# Fitting a minibinder to a mussel U2A'/phosphoprotein 32 family protein

How does a small protein grip a surface that mixes exposed backbone, oily side chains and positive charge? Backbone needs hydrogen-bond partners, nonpolar groups need cover, and charges need compatible neighbors. This site on the U2A'/phosphoprotein 32 family A C-terminal domain-containing protein of Mytilus galloprovincialis presents all three problems across its strands, helices and loops. All structures and binding outcomes here come from computer modelling, not from measurement.

The target sequence is: MPSKTHTTRAKRGSASFCYQDLSDAYQRKHFQNILGRLRNVEQLYLVDNGMQYLHSYSFPKCEVLNINNNYIASFKYLPSIPRVKLLTMEDNDVDNFKGLGNLKSLEDLYLRGNPITFLINYRQRVFQILPQLKRLDGIPRLQSDLEFDPEYGDMDESMNDSSCVIL

The 86-residue starting minibinder is: MRRRRLRSPIVAITNDGSRAYLVSLDGTVTEISFDEALERIEESEGRHVVMLNRSPPLAKAYLDEDGNVIFVTADGEELSVEIDPR

Computed backbone of the complex, before any changes:
């Protein structure tokens, strides 16, 4: 079947700010100024812009955010996206789960190419933190995602990010 | 058919702030002031906003078979922009 089972509904607004060379300070400041004005956007694409920090921005109506191919190292550096349903941030530098729990509306998450995917119990941890999440990395919740491997320890209550156990 | 009509109006801006365009559904390109572009960007309703890496004069736009927006410059060069890249 095609990748969509329903018609793509026209969104009220979208922005595609991708592949921008922001090494020049004027262009970077201009880009940042415009980015801060996108408060009504419902779909935002910021692919491959060399970005590290977006936590100063707010996209209160954004339901789709694509920030693939950047240098974001933590979910704490994401913008305010209280309505986000689809977050793609593949090929970034995220290596822990801190801040993930803030994405309470999230239904689909893509994290391939991030160090976090190599952590023990990666899928189980994500679904525990986001019980409403429907798909991770294009794969719906599996029965195995409900079970932690006891040989590699329990995830502690603090969502400790310090361990990576090789099998 | 290689070329398709746009599905929504487009506001195109350059990353250096030098040019802005309104693109109609029929692919007609009108250069607008950057202040007018910002107003339409803040409205956001029913349109796509795209940022261009280059600032050439644009003549028209269309959709290709893959849903990319193709901007045709005054010199006939084509610039491809993915609206919703993966």
């Amino acid at each position: 079947m095609p990748s969509k089972t329903h018609t793509t509904r026209a969104k009220r607004g979208s922005a595609s700010f991708c592949y921008q060379d922001l090494s020049d300070a004027y262009q970077r400041k201009h880009f940042q100024n415009i980015l801060g004005r996108l408060r009504n956007v419902e779909q935002l694409y910021l692919v491959d812009n060399g970005m590290q920090y977006l936590h100063s921005y707010s996209f209160p109506k954004c339901e789709v955010l694509n920030i693939n191919n950047n240098y974001i190292a933590s979910f704490k550096y994401l913008p305010s996206i209280p309505r986000v349903k689809l977050l793609t941030m593949e090929d970034n530098d995220v290596d822990n789960f801190k801040g993930l729990g803030n994405l309470k509306s999230l239904e689909d998450l893509y994290l391939r190419g991030n160090p976090i995917t190599f952590l023990i119990n990666y899928r189980q941890r994500v679904f525990q933190i986001l019980p409403q999440l429907k798909r991770l990395d294009g794969i719906p919740r599996l029965q195995s995602d409900l079970e932690f491997d006891p040989e590699y320890g329990d995830m502690d209550e603090s969502m400790n990010d310090s361990s990576c156990v090789i099998l | 058919m290689r070329r398709r009509r746009l599905r929504s109006p487009i506001v195109a801006i350059t990353n250096d702030g030098s040019r802005a365009y309104l693109v109609s559904l029929d692919g007609t390109v009108t250069e607008i002031s950057f202040d007018e572009a910002l107003e339409r960007i803040e409205e956001s309703e029913g349109r796509h906003v795209v940022m261009l890496n280059r600032s050439p004069p644009l003549a028209k736009a269309y959709l290709d078979e893959d849903g990319n927006v193709i901007f045709v410059t005054a010199d006939g060069e084509e610039l491809s922009v993915e609206i919703d890249p993966r």

In the starting model, the binder's fourth strand pairs with the target's backbone at Ser14 and Ser16. The binder's first helix lies against the target's His30, Ile34 and Arg37, and its C-terminal tail rests on the target's Tyr45. Each variant is made from, and compared with, the best design so far, called the baseline.

## The tip of the tail and the first helix

What happens when R86K exchanges one positive side chain for another at the binder's C-terminus? Predicted binding is essentially unchanged, and the baseline stays. The arginine only grazes the target's Asn66 and Asn68, and the lysine grazes just Asn66. With so little contact, there seems to be little to gain or lose.

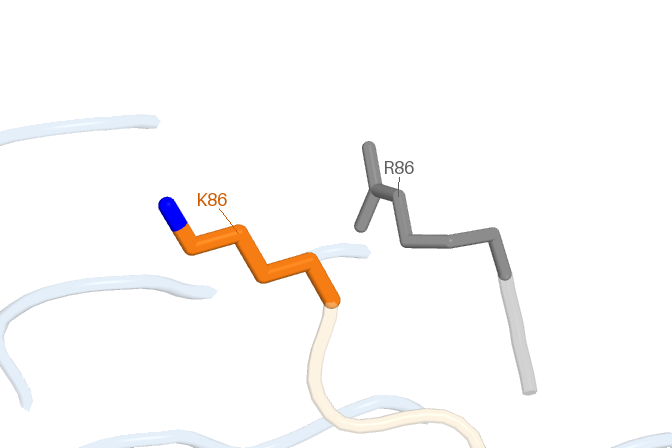
R86K is shown with the old binder laid onto the new pose, the old side chain gray and the new one orange; target residues are blue in close-ups, but none is near enough to appear here. Dashes in these pictures mark polar contacts in a single prediction; a bond that most other predictions lack is treated as absent in the text.

How does the binder's first helix respond to E42L, which trades an acid for a hydrocarbon? The variant is strongly disfavored by the calculation and is dropped. Glu42 forms a salt bridge with the target's Arg37 and a backbone hydrogen bond to its Asn40. With leucine, the model cannot place the binder reliably, so there are no new contacts to interpret. Leucine cannot pair with a charge, which makes the missing salt bridge a likely cause.

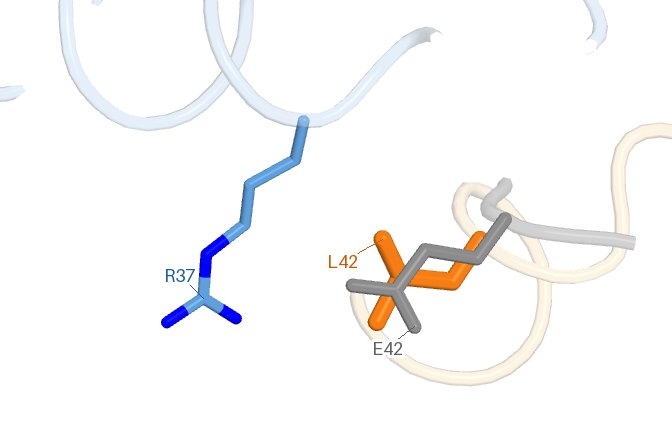
E42L is shown with the target's Arg37.

## The loops along the interface

Does N15Q, which lengthens an amide side chain in the loop after the binder's first strand, make a difference? It is predicted to destabilize the complex, so asparagine stays. Asn15 hydrogen-bonds to the target's Gln20. Glutamine instead lies against Gln20 and Gln27 and bonds to the backbone of Asp21, while the binder's Asp84 gains a hydrogen bond to the target's Tyr45. The shorter amide may be better placed for Gln20, though the contacts alone do not explain why the new ones fail to compensate.

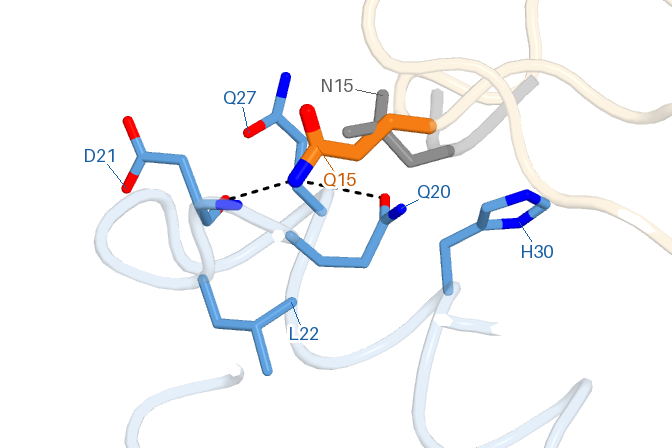
N15Q is shown with the target's Gln20, Asp21, Leu22, Gln27 and His30.

What if E45K reverses a charge in the loop leading into the binder's fourth strand? Predicted binding is reduced, and the replacement is set aside. Glu45 rests against the target's Arg12, whereas lysine finds no lasting partner and the binder adopts a different pose. Repulsion is a reasonable inference, since this stretch of the target carries both Lys11 and Arg12.

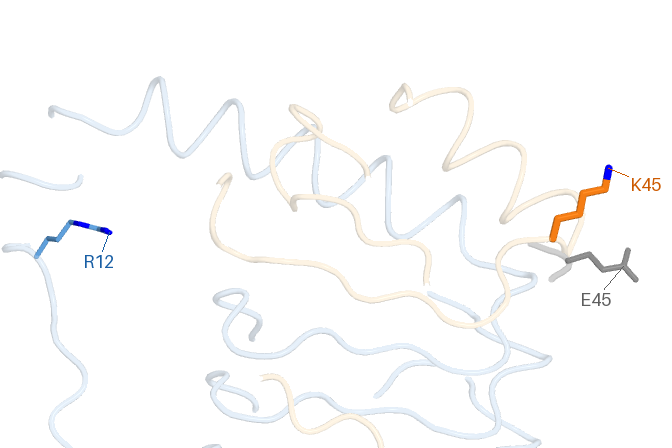
E45K is shown with the target's Arg12.

In the binder's tail, what comes of D84F, which swaps a small acid for an aromatic ring? The calculation favors it, and it becomes the baseline. Both side chains lie against the target's Tyr45, so the partner is the same and the chemistry differs. Phenylalanine probably offers the tyrosine ring a broader nonpolar surface, without the cost of drawing a charged group away from water.

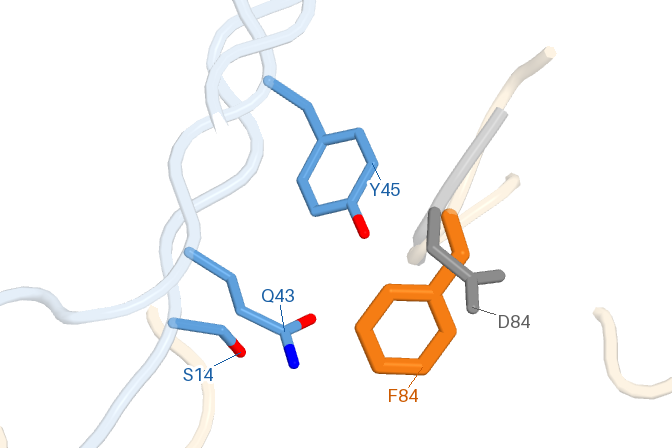
D84F is shown with the target's Ser14, Gln43 and Tyr45.

## The helix face and the paired strand

What does F34R do by replacing a ring with a charged chain in the binder's first helix? Predicted binding stays about level, and phenylalanine is retained. Phe34 sits against the target's His30 and Ile34, while arginine only brushes His30 and Asn33. A backbone hydrogen bond between the binder's Gly46 and the target's Arg12 also disappears. The calculation tolerates these losses, suggesting that the ring is not essential.

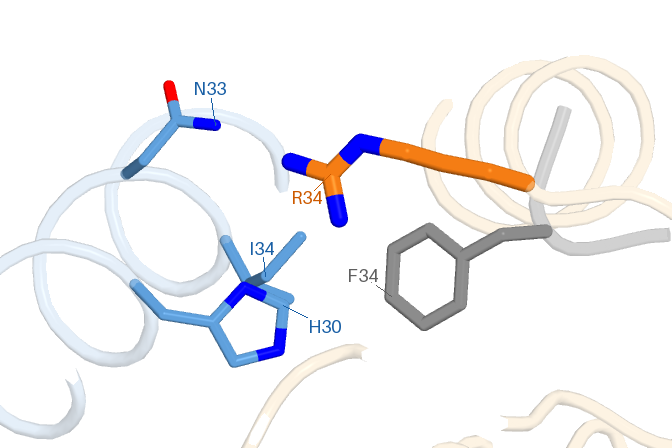
F34R is shown with the target's His30, Asn33 and Ile34.

Can a single added carbon matter, as in V49I on the binder's fourth strand? This replacement is predicted to stabilize the complex and joins the baseline. Valine and isoleucine both pair through their backbone with the target's Ser14 and Ser16, and both nestle against its Ala15 and Phe17. Each is beta-branched, a shape well suited to strands. The partners do not change, so a snugger fit against that nonpolar patch is only a plausible explanation.

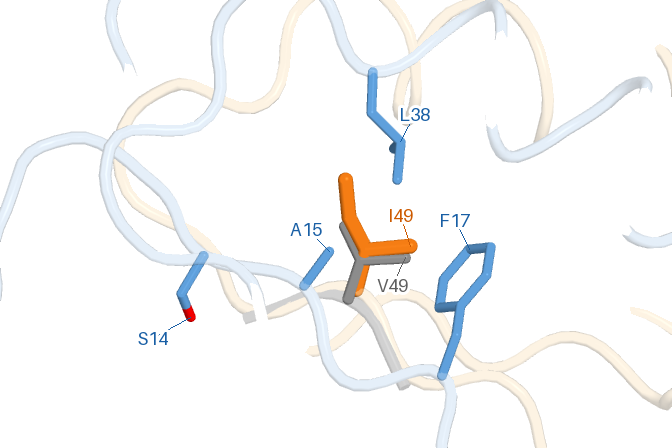
V49I is shown with the target's Ser14, Ala15, Phe17 and Leu38.

What about V50N, which makes the next residue along polar? The calculation is largely indifferent, so valine stays. Val50 has only glancing contact with the target's Ser16 and Phe17, and asparagine with Ser16 alone. Elsewhere, the binder's Asn15 gains packing and a hydrogen bond with the target's Gln27, and Glu42 settles against Arg37, while Ser44 leaves the target's Val41. Neighboring side chains on a strand point to opposite faces, which may explain why this one has so little to do with the target.

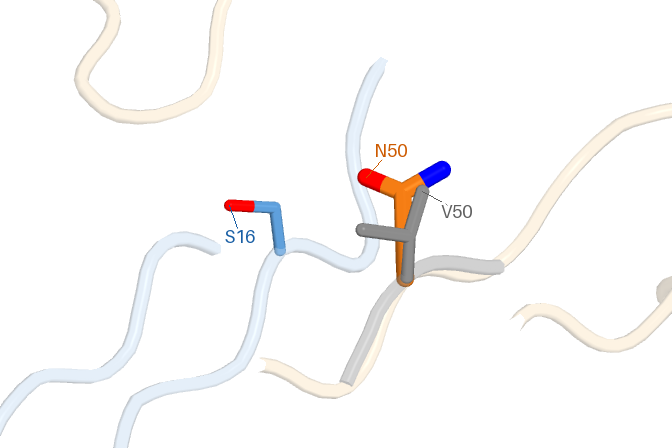
V50N is shown with the target's Ser16.

## Side chains on the loop, helix and tail

Back in the loop before the fourth strand, how does the small, neutral side chain of E45S fare? Predicted binding is about the same, and the baseline keeps glutamate. In this baseline Glu45 only skims the target's Arg12, and serine skims Arg9, Arg12 and Gly13. The binder's Ile41 and Ser44 lose their packing on the target's Ile34 and Val41, respectively. Taken with the lysine variant, this suggests that avoiding a positive charge here matters more than supplying a negative one.

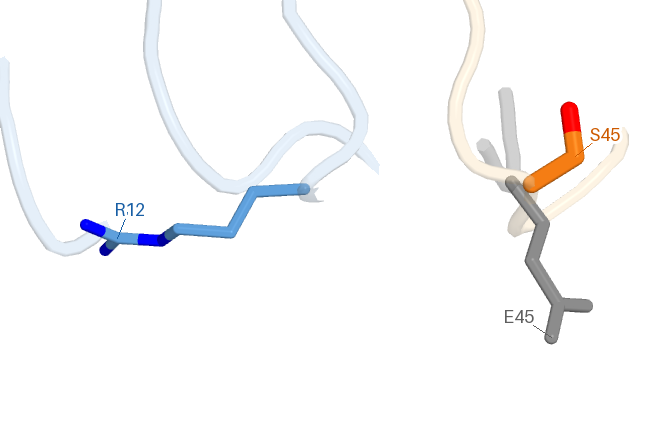
E45S is shown with the target's Arg12.

How does F34M, a flexible nonpolar side chain in the binder's first helix, compare with the ring? Predicted binding hardly moves, and the variant is not adopted. Methionine keeps the contact with the target's His30 but gives up its Ile34. The binder's Leu38 now touches that isoleucine as Ile41 leaves it, Glu42 leans on the target's Arg37, and Asn53 bonds to its Gln20. With both arginine and methionine tolerated, binder position 34 looks permissive.

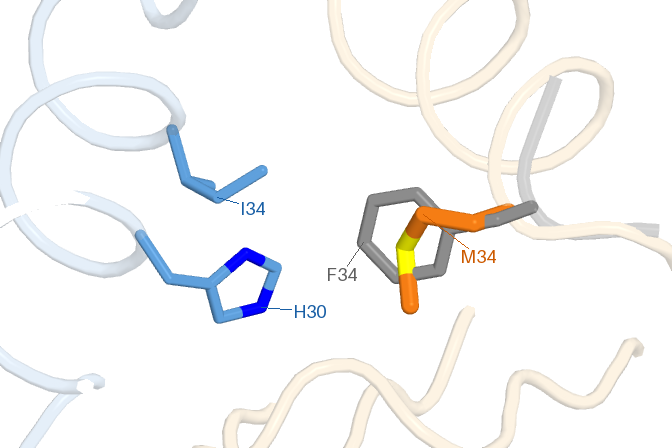
F34M is shown with the target's His30 and Ile34.

What does the same exchange do in the binder's tail, as F84M? It is neither favored nor disfavored by the calculation, so Phe84 remains. Methionine covers the target's Tyr45 as phenylalanine does. The advantage over aspartate therefore seems to come from nonpolar surface, with no special need for an aromatic ring.

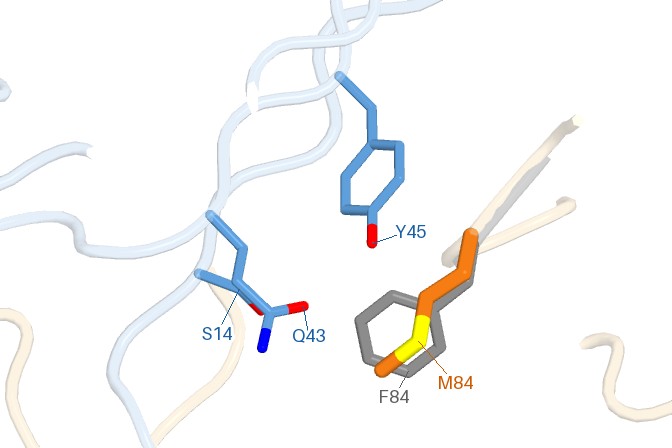
F84M is shown with the target's Ser14, Gln43 and Tyr45.

## The turn out of the first helix

What follows when S44A removes a hydroxyl just past the binder's first helix? Predicted binding is improved, and alanine is carried forward. Like serine, it tucks against the target's Asn40 and Val41, where a plain methyl group may be easier to bury. The adjoining loop also gains contacts: the binder's Glu45 touches the target's Ala10, and Gly46 makes a backbone hydrogen bond with its Lys11. Either effect could contribute. Farther away, the binder's Arg86 comes near the target's Arg112, a meeting of like charges that is unlikely to help.

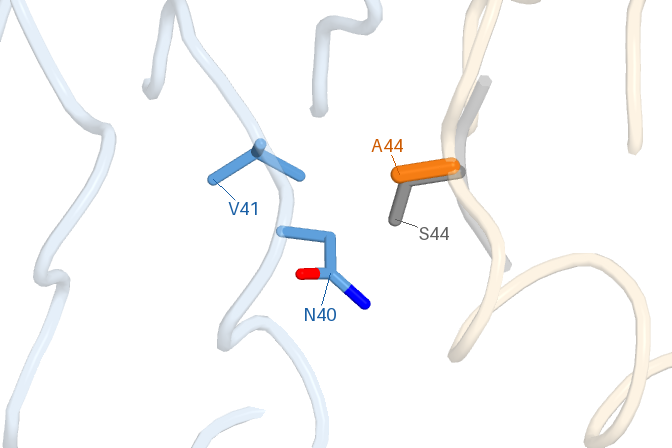
S44A is shown with the target's Asn40 and Val41.

Does E42D, which shortens the acid in the binder's first helix, alter the picture? It leaves predicted binding much as it was, and Glu42 stays. Aspartate preserves both the salt bridge to the target's Arg37 and the backbone hydrogen bond to its Asn40. Set beside the leucine variant, this points to the negative charge as the important feature, with some freedom in length.

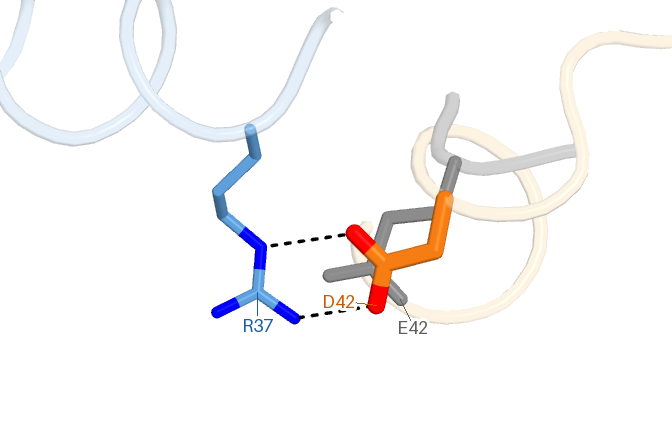
E42D is shown with the target's Arg37.

## The end of the paired strand and the tail

What is the effect of L52A, which trims a side chain at the far end of the binder's fourth strand? The calculation disfavors it, so leucine is kept. Both residues make only slight contact with the target's Gln20. The variant even gains hydrogen bonds, from the binder's Gly17 to the target's His30 and from Asn53 to the backbone of Asp21, and Arg86 is no longer close to Arg112. These contacts do not account for the result. Leucine may instead support the binder's own fold.

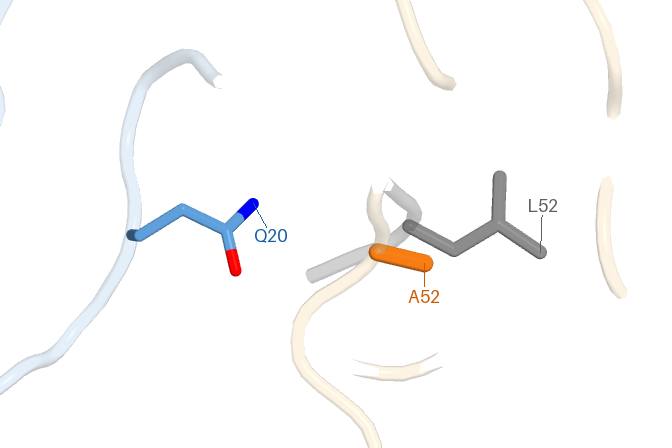
L52A is shown with the target's Gln20.

What happens when I83L moves the branch point of a side chain in the binder's tail? The variant is predicted to stabilize the complex and becomes the baseline. Ile83 only grazes the target's Ser16 and Tyr45, whereas Leu83 makes a backbone hydrogen bond to Ser16. The binder's Asn15 also gains a bond to the target's Gln27, and Asn53 rests on Gln20 and bonds to the backbone of Asp21. Leucine may let the tail settle more comfortably, although isoleucine makes the same Ser16 bond in the starting design, so that bond is not unique to leucine.

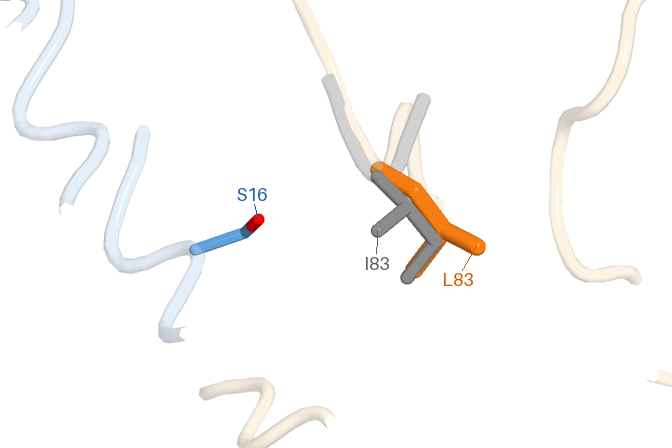
I83L is shown with the target's Ser16.

With leucine now next door, how does F84M fare? Predicted binding is again about unchanged, and the baseline keeps phenylalanine. Methionine still lies on the target's Tyr45, though the binder's Asn15 loses its bond to the target's Gln27 and Asn53 loses its bond to Asp21. The two nonpolar side chains appear interchangeable in both settings, and those two hydrogen bonds seem dispensable.

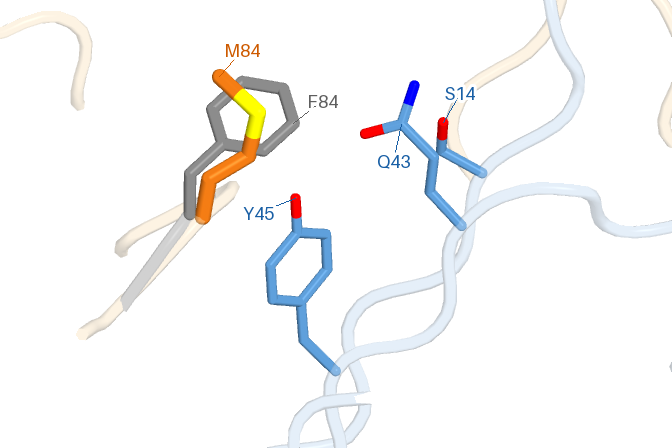
F84M is shown on the Leu83 baseline with the target's Ser14, Gln43 and Tyr45.

## The whole interface

The best design combines D84F, V49I, S44A and I83L. Its predicted binding is greatly improved over the start, and its interface is modelled with confidence.

Its sequence is: MRRRRLRSPIVAITNDGSRAYLVSLDGTVTEISFDEALERIEEAEGRHIVMLNRSPPLAKAYLDEDGNVIFVTADGEELSVELFPR

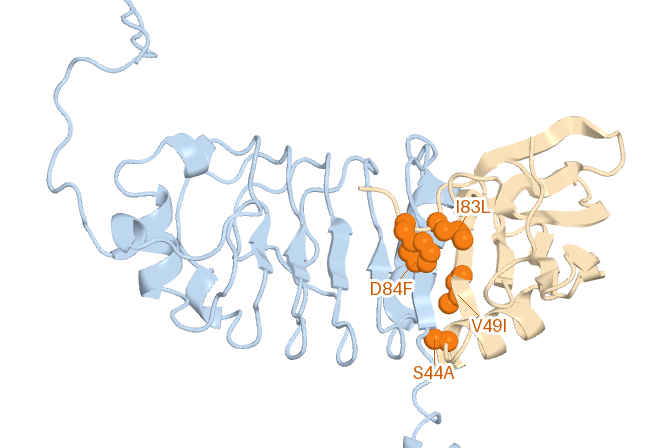
The whole final complex is shown with the target pale blue, the binder pale orange and the side chains that differ from the start as orange spheres.

What does this target want from a binder? The modelled interface centers on backbone pairing of the binder's Arg47, Ile49 and Met51 with the target's Ser14 and Ser16. Ile49 and Met51 cover the target's Phe17, and Pro85 sits on its Cys18, Tyr45 and Val47, although Arg47, Met51 and Pro85 are never varied.

Around that center, the predictions favor an acid at binder position 42 facing the target's Arg37, and phenylalanine or methionine at 84 against its Tyr45. They prefer isoleucine to valine at 49, alanine to serine at 44 and leucine to isoleucine at 83. Positions 34, 50 and 86 tolerate the replacements tried.

The predictions argue most strongly against leucine in place of the acid at 42. They also disfavor a positive side chain at 45, lengthening Asn15 to glutamine, and cutting Leu52 back to alanine, even though that leucine scarcely meets the target.